# An antibody Fv against ribonuclease VapC, swap by swap

The target, ribonuclease VapC from Acidobacteriota: MKIVLDTNVLVAAMIARGVCADLFERVIADHELMLSPHILGEFERVMISKFKFDKARVERSLALFRRVGQIVMPEPLAEPVCRDRDDDAVLALAQSSGADCLVTGDDDLLILGSFRRIPIISPRTFLTFEPLHDAE

The starting antibody Fv: VH: QVQLQQSGADLVRPGASVKLSCTASGFVDISTKTHWVKQRPEQGLEWIGRIKPGNDSTKYAPKFQDKATLTADTSSNTAYLQLSSLTSEDTAVYYCGRGFSIESWGQGTTLTVSS VL: DIVMTQSQKLMSTSVGDRVSITCKASQIVNKFLAWYQQKPGQSPKPLIYLASIRYTGVPDRFTGSGSGTDFTLTINNVQSDDLADYFCLQGYQYPDTFGAGTKLELK

Predicted structure:
């Protein structure tokens, strides 16, 4: 499947062991991780400014993401959907990449349930999610 | 289910600053917004702003842009509301809330600004 | 800012009645409308989100309806425990804005 992970899911995966770390490992092993320059830029800024990671550590994470993921330049949405522009940027990536699902903890996205038939689900739900087709 | 515990009542002088806290327990997602709401008996409920604890992204109501500062500490699951240059108009109950449409509410903190 | 108008400030009712509380937005908010109940000295209690969806644990006698600008909270078979203040909230456009509230009291 083609999977979009929200920036905060990627951040959570890199700062601690847990649901998001397990999710990230499953996605890179069994699925296609879809990324954008916006998500990578936001990840870098947050890891440095909020979590105080040194640049070398952040660059190793970014290098991993570029190696295991696919970078897409999304077209903006034709009309605003969410009141937060960053949420619309994540939806634009999901649409432009042909994602099979979007994984996020953001309530403003989760409340939508889906976008253009793309399911929007939590990290915990993804780990229990049954694929539409066999991923073995 | 998230539970929210707010800091206790506070009595402060005009011109001072105060920092109110809101600690989440239970399942806590760093991407879930924390909201702050002011309530005065005759003024109803006023939305102050919200913060995303995972990246410190904030939005403020214009009325509170120069009054309030929202911060968050993900290691303690605690969000903070700082109010500056206090006046009698800041005397109110302050609530924190989490989730879309503010699903979970804290118990409220009574702030009294008295000369 | 989007103004949320609750035209009835006070409504008197009897146990067993059906009550409708209205909320009107000054601009379209689609379905991004929530309802809350508040009793004196307590935090607001969530009832409805997305105009019509009940939160877990909210009795079926509470129903929300409407979209766009005109919204209604209906309480069927009013109980004495339902006597409270009721507020709407829009979450469509920043800043979030509340209605001024409707107090429901016993005749």
């Amino acid at each position: 499947m083609k999977i979009v992970l929200d920036t905060n899911v990627l951040v959570a995966a890199m700062i601690a062991r847990g649901v998001c770390a397990d999710l990230f490992e499953r996605v890179i092993a069994d699925h296609e991780l879809m990324l954008s320059p916006h998500i990578l830029g936001e990840f870098e800024r947050v890891m440095i400014s909020k979590f105080k990671f040194d640049k070398a550590r952040v660059e190793r994470s970014l290098a991993l993401f570029r190696r295991v993921g696919q970078i897409v330049m999304p077209e903006p949405l034709a009309e605003p959907v969410c009141r937060d522009r960053d949420d619309d940027a994540v939806l634009a990536l999901a649409q432009s990449s042909g994602a099979d699902c979007l994984v996020t903890g953001d309530d403003d996205l989760l409340i939508l349930g889906s976008f253009r038939r793309i399911p929007i689900i939590s990290p915990r739900t993804f780990l229990t999610f049954e694929p539409l087709h066999d991923a073995e | 289910q998230v539970q929210l515990q707010q800091s206790g009542a506070d009595l402060v002088r005009p011109g001072a600053s105060v920092k109110l806290s809101c600690t989440a327990s239970g399942f806590v997602d760093i991407s879930t917004k924390t909201h702050w709401v002011k309530q005065r008996p005759e003024q109803g409920l006023e939305w102050i702003g919200r913060i995303k604890p995972g990246n410190d992204s904030t939005k403020y109501a214009p009325k509170f842009q120069d009054k309030a500062t929202l911060t968050a500490d993900t290691s303690s699951n605690t969000a903070y509301l700082q109010l500056s240059s206090l006046t009698s108009e800041d005397t109110a109950v302050y609530y924190c809330g989490r989730g879309f449409s503010i699903e979970s509410w804290g118990q409220g903190t009574t702030l009294t600004v008295s000369s | 800012d989007i103004v949320m108008t609750q035209s009835q400030k006070l409504m008197s009712t009897s146990v067993g009645d059906r009550v409708s509380i209205t909320c009107k937005a000054s601009q379209i908010v689609n379905k991004f409308l929530a309802w809350y109940q508040q009793k004196p000295g307590q935090s607001p209690k969530p009832l409805i989100y997305l105009a019509s969806i009940r939160y877990t644990g909210v009795p079926d006698r509470f129903t929300g309806s409407g979209s766009g600008t005109d919204f209604t909270l209906t309480i069927n078979n009013v109980q004495s425990d339902d006597l409270a203040d009721y507020f709407c909230l829009q979450g469509y456009q920043y800043p979030d804005t509340f209605g001024a509230g409707t107090k429901l009291e016993l005749k």

The site centers on two target loops, one carrying Arg83 and Asp84, the other Gly105 and Asp106. Nearby Asp87, Asp107 and Asp108 make the target acidic here, while its Ile111 and Leu112 offer a hydrophobic patch. Numbering is sequential along each chain.

All structures are predicted, and every binding outcome is computed from the modelled interface rather than measured. Each round is compared with the reference, the best design so far.

## CDR-H1 and the acidic loops

Round 1 makes the heavy-chain swap S31A, and the predicted effect is positive. Serine touches target Asn8 and Gly105 and hydrogen-bonds to the latter's backbone. Alanine gives up that bond but extends the packing to target Asp106, suggesting that fit matters more here than polarity. S31A enters the reference.

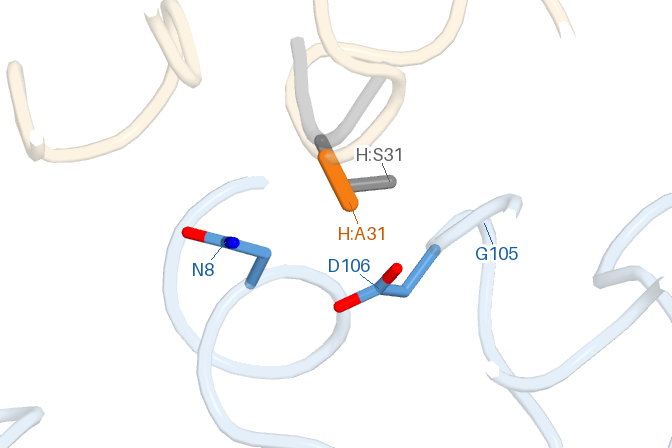
Heavy-chain S31A beside target Asn8, Gly105 and Asp106, with the old side chain gray, the new one orange and target residues blue. Each close-up shows one of several predicted models, with close polar atoms joined by dashes; the text goes by what most predictions agree on, which may be fewer bonds.

Round 2, light-chain Y94H, has a strongly negative predicted effect. Tyrosine lies against target Arg83 and Asp84 and hydrogen-bonds to the aspartate. Histidine may be too short to do the same, but the variant cannot be placed reliably. The reference keeps tyrosine.

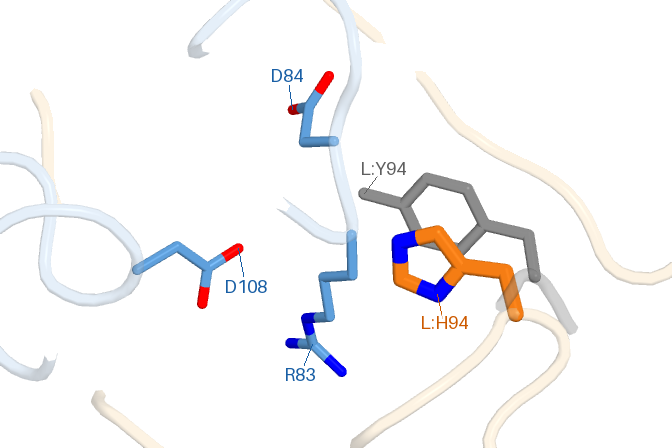
Light-chain Y94H near target Arg83, Asp84 and Asp108.

For heavy-chain K33S in round 3, the predicted effect is strongly positive. Lysine's salt bridges to target Asp84, Asp106 and Asp108 disappear, while serine keeps a backbone hydrogen bond to target Asp107 and adds one from its hydroxyl. Heavy-chain Lys52 picks up bridges to target Asp84 and Asp108, so one lysine may serve this cluster better than two crowded together. K33S is carried forward.

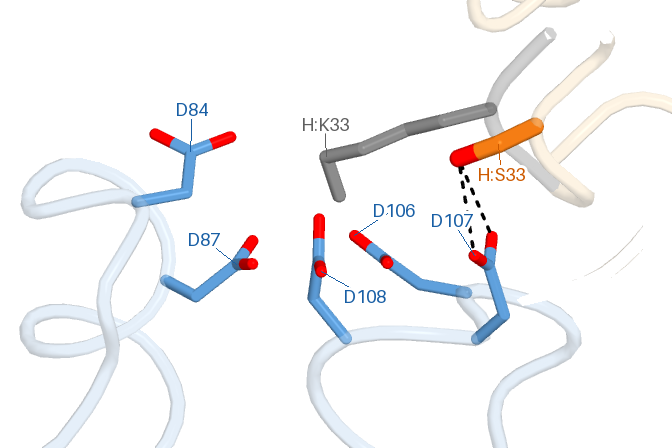
Heavy-chain K33S among target Asp84, Asp106, Asp107 and Asp108.

Round 4 tries heavy-chain T32S+S33K, with a strongly negative predicted effect. Ser32 bonds to target Asp107, whereas threonine holds the backbone of target Gly105. Lys33 recovers its salt bridges, but heavy-chain Lys52 loses its own to target Asp108. This fits the idea of competing lysines, though either swap could contribute. Neither is kept.

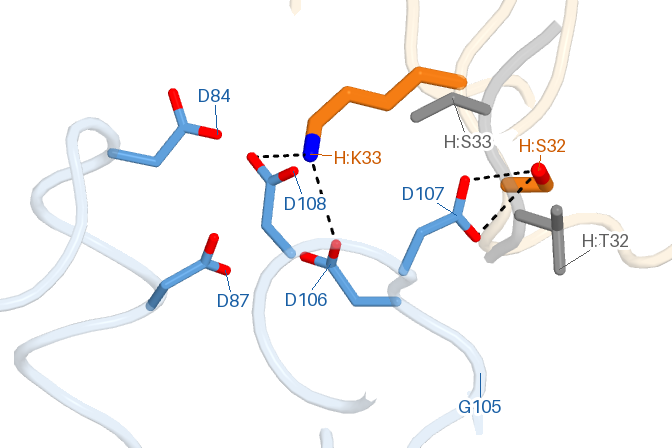
Heavy-chain T32S+S33K near target Asp84, Gly105, Asp107 and Asp108.

The predicted effect of heavy-chain D29Y, in round 5, is neutral. Tyrosine retains aspartate's contact with target Gly105, reaches target Ser122 and Pro123, and bonds to the backbone of target Arg124. These additions bring no evident gain, and the reference stands.

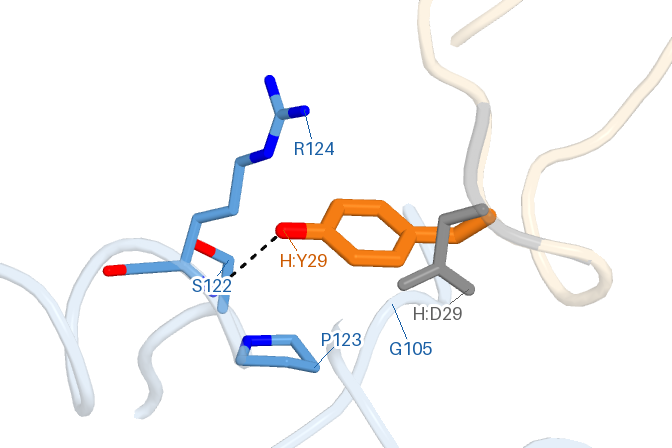
Heavy-chain D29Y beside target Gly105, Ser122, Pro123 and Arg124.

In round 6, heavy-chain A31S has a negative predicted effect. Serine touches target Gly105 and Asp106 but misses Asn8. Alanine packs more completely in both backgrounds tested, which may explain its advantage, and it stays.

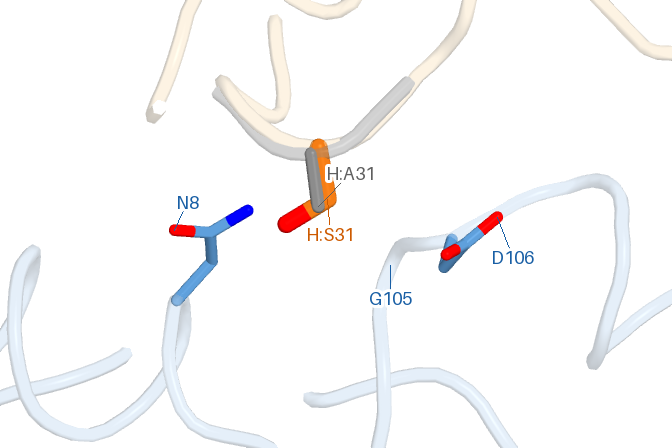
Heavy-chain A31S beside target Asn8, Gly105 and Asp106.

## The charged center and its flanks

Round 7 combines heavy-chain K52T + light-chain L50F, and the predicted effect is strongly negative. In the reference, the lysine bridges target Asp84, Asp87, Asp106 and Asp108, and the leucine rests on target Ile111. Lost charge is a plausible cause, but the variant has no dependable pose and the swaps are not tested separately. Both are dropped.

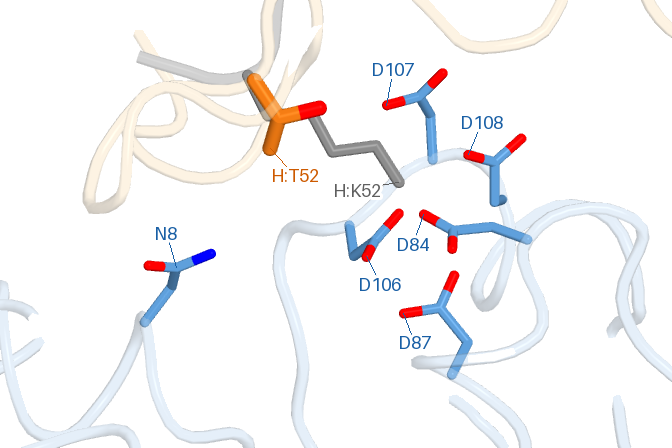
Heavy-chain K52T, with the variant overlaid on the earlier design's pose, near target Asp84, Asp87, Asp106 and Asp108.

Heavy-chain A31K gives round 8 a strongly negative predicted effect. Lysine still touches target Asn8 and Gly105 but not Asp106. Heavy-chain Asp29 and Thr32 lose contacts with target Gly105, and heavy-chain Ile30 leaves target Ala12. The long side chain probably displaces the loop, and alanine remains.

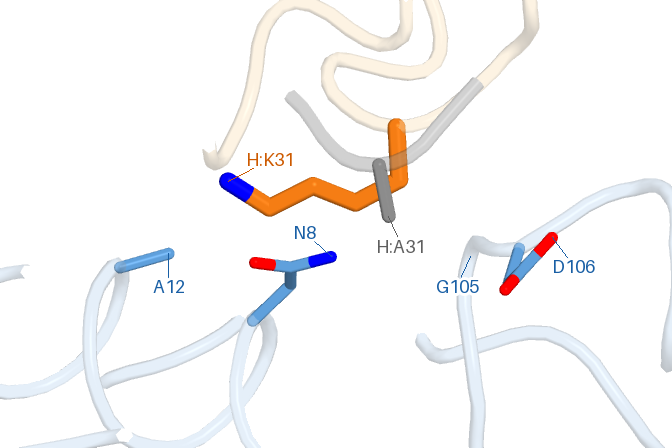
Heavy-chain A31K near target Asn8, Ala12, Gly105 and Asp106.

With heavy-chain G99R + light-chain L50M in round 9, the predicted effect is strongly negative. Glycine only grazes target Asp107, whereas arginine puts a positive charge near target Arg83. Heavy-chain Phe100 also loses its backbone bond to target Asp107. Methionine preserves leucine's contact with target Ile111, so repulsion is the likelier, though unproven, explanation. The reference is unchanged.

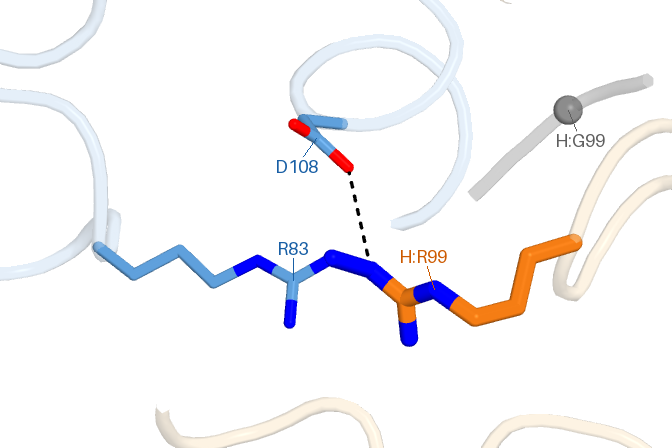
Heavy-chain G99R, with the old binder overlaid on the new pose, near target Arg83 and Asp108.

Round 10 pairs heavy-chain F27T + light-chain Y94I, for a negative predicted effect. Threonine keeps phenylalanine's contact with target Arg124 but loses Val19, and isoleucine scarcely reaches target Arg83, where tyrosine packs. Losing either aromatic ring could account for the result, and both rings stay.

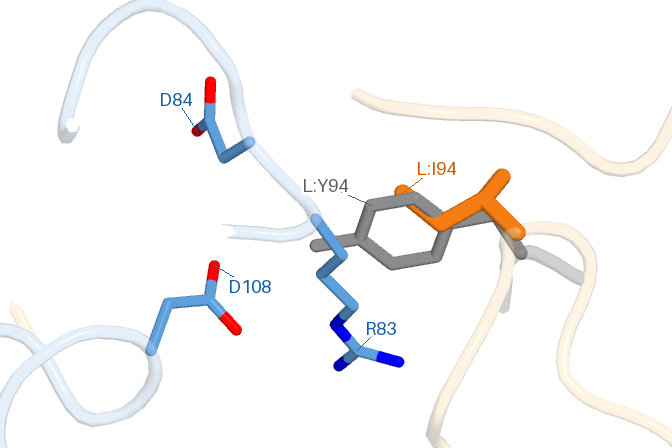
Light-chain Y94I near target Arg83, Asp84 and Asp108.

In round 11, the predicted effect of heavy-chain S33H + light-chain Y49L is strongly negative. The reference serine bonds to target Asp107, while the tyrosine only brushes target Ile111. No trustworthy pose emerges, so it is only a guess that histidine, like lysine, is too large at heavy-chain position 33. The pair is set aside.

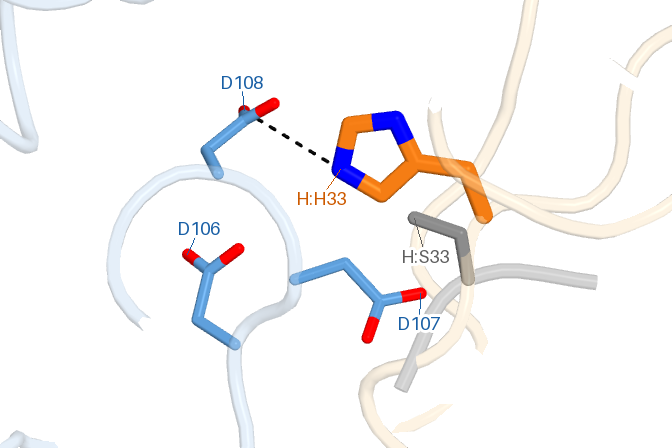
Heavy-chain S33H beside target Asp106, Asp107 and Asp108.

Light-chain L50Y+D96N follows in round 12, with a strongly negative predicted effect. One swap enlarges the side chain facing target Ile111, and the other removes the charge that pairs with target Arg83. The modelled placement is too uncertain to show which matters, and neither is retained.

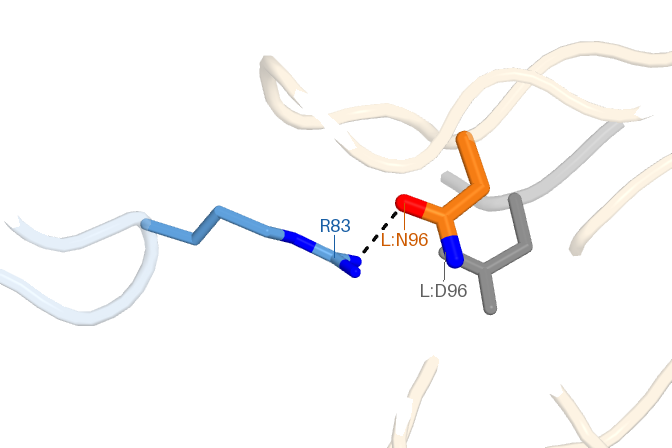
Light-chain D96N beside target Arg83.

Round 13 introduces heavy-chain I30L+T32H, and the predicted effect is strongly negative. Leucine trades isoleucine's contact with target Ala12 for target Val9, Cys20, Gly105 and Pro123. Histidine loses threonine's hydrogen bonds to the target Gly105 backbone. Together they seem to shift CDR-H1 out of its seat, and the reference holds.

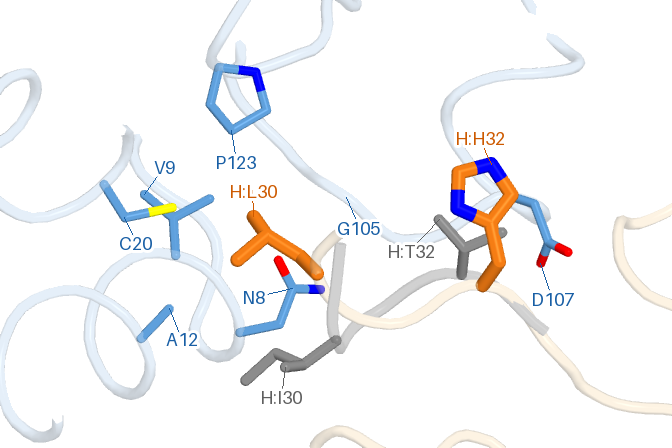
Heavy-chain I30L+T32H among target Val9, Ala12, Cys20, Gly105 and Pro123.

## The helices at Ile111 and Glu42 of the target

Heavy-chain F100Y, in round 14, has a neutral predicted effect. Either ring packs against target Arg83, Asp107, Asp108 and Ile111, with the same backbone bond to Asp107. The added hydroxyl finds no apparent partner and is not adopted.

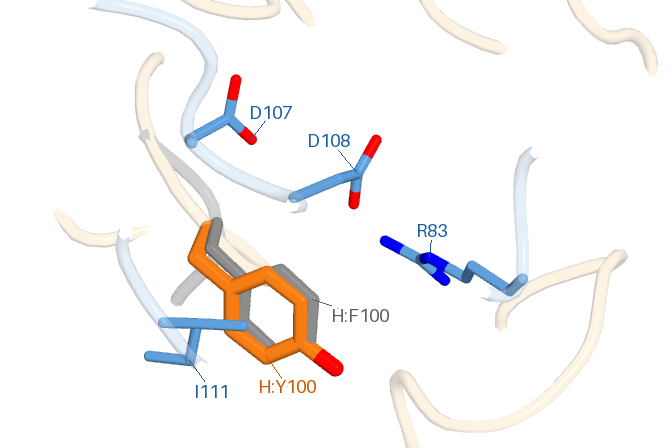
Heavy-chain F100Y near target Arg83, Asp107, Asp108 and Ile111.

Round 15 brings heavy-chain G54Y+F100L, and the predicted effect is positive. Where glycine makes little contact, tyrosine packs against target Asn8 and hydrogen-bonds to target Glu42. Leucine gives up phenylalanine's backbone bond and its contacts with target Arg83 and Asp108, settling against target Asp107, Leu110 and Ile111. Light-chain Phe32 also gains contact with target Leu112. Filling a gap and improving hydrophobic fit may both help, and the swaps join the reference together.

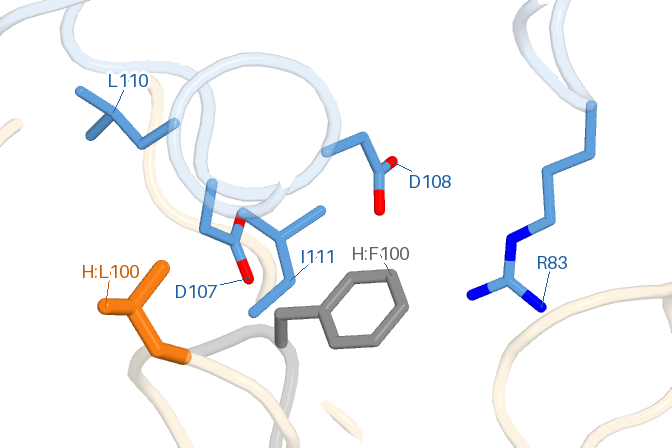
Heavy-chain F100L near target Arg83, Asp107, Leu110 and Ile111.

For round 16, heavy-chain N55V, the predicted effect is negative. Asparagine hydrogen-bonds to target Glu42, which valine's side chain cannot do, and valine rests on target Thr7 and Asn8 instead. CDR-H1 also loses contacts with target Gly105 and Asp106. New packing elsewhere apparently fails to compensate, so asparagine stays.

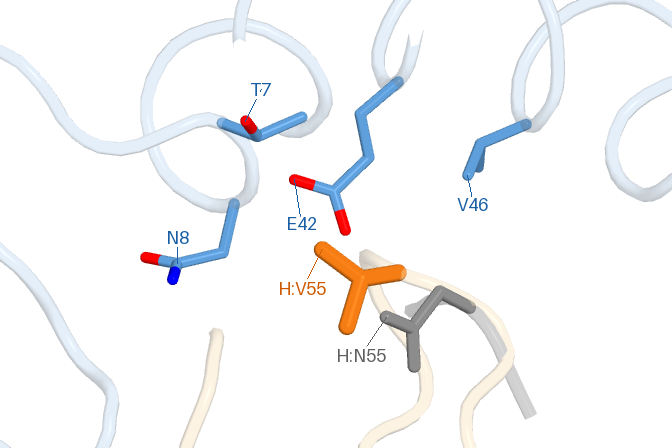
Heavy-chain N55V near target Thr7, Asn8, Glu42 and Val46.

Light-chain Y49P has a negative predicted effect in round 17. This framework tyrosine leans on target Ile111, whereas proline makes no consistent contact and may distort the backbone. Heavy-chain Ala31 and Thr32 lose contacts too, suggesting a wider shift. The swap is not kept.

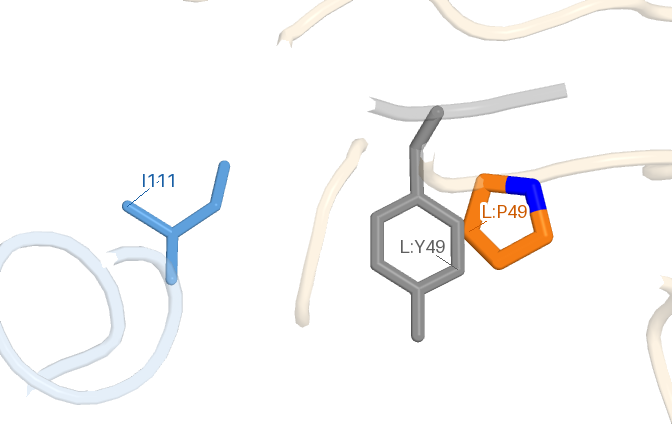
Light-chain Y49P beside target Ile111.

## The whole interface

The best design overall carries heavy-chain S31A+K33S+G54Y+F100L with an unchanged light chain. Relative to the start, the predicted effect is strongly positive, and the interface is modelled with confidence.

Its sequence: VH: QVQLQQSGADLVRPGASVKLSCTASGFVDIATSTHWVKQRPEQGLEWIGRIKPYNDSTKYAPKFQDKATLTADTSSNTAYLQLSSLTSEDTAVYYCGRGLSIESWGQGTTLTVSS VL: DIVMTQSQKLMSTSVGDRVSITCKASQIVNKFLAWYQQKPGQSPKPLIYLASIRYTGVPDRFTGSGSGTDFTLTINNVQSDDLADYFCLQGYQYPDTFGAGTKLELK

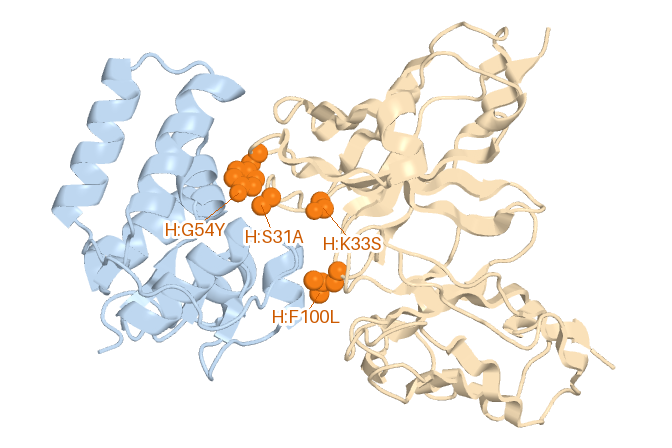
The final complex, with the target pale blue, the binder pale orange and side chains that differ from the start as orange spheres.

The predictions favor a compact CDR-H1 against target Gly105 to Asp107, with heavy-chain Ala31 for close packing and Thr32 and Ser33 for hydrogen bonds. They place positive charge at heavy-chain Arg50 and Lys52, facing the target's aspartates, and meet target Arg83 with acidic light-chain Asp96 and aromatic light-chain Tyr94.

On the flanks, they favor hydrogen-bond donors at heavy-chain Tyr54 and Asn55 for target Glu42. The hydrophobic patch around target Ile111 is covered by heavy-chain Leu100 and light-chain Phe32, Tyr49 and Leu50.

They disfavor lysine at heavy-chain positions 31 and 33, valine at heavy-chain 55, histidine at light-chain 94 and proline at light-chain 49. Less certainly, because the evidence comes from paired swaps, they argue against bulk at heavy-chain 32, positive charge beside target Arg83, and neutralizing heavy-chain Lys52 or light-chain Asp96.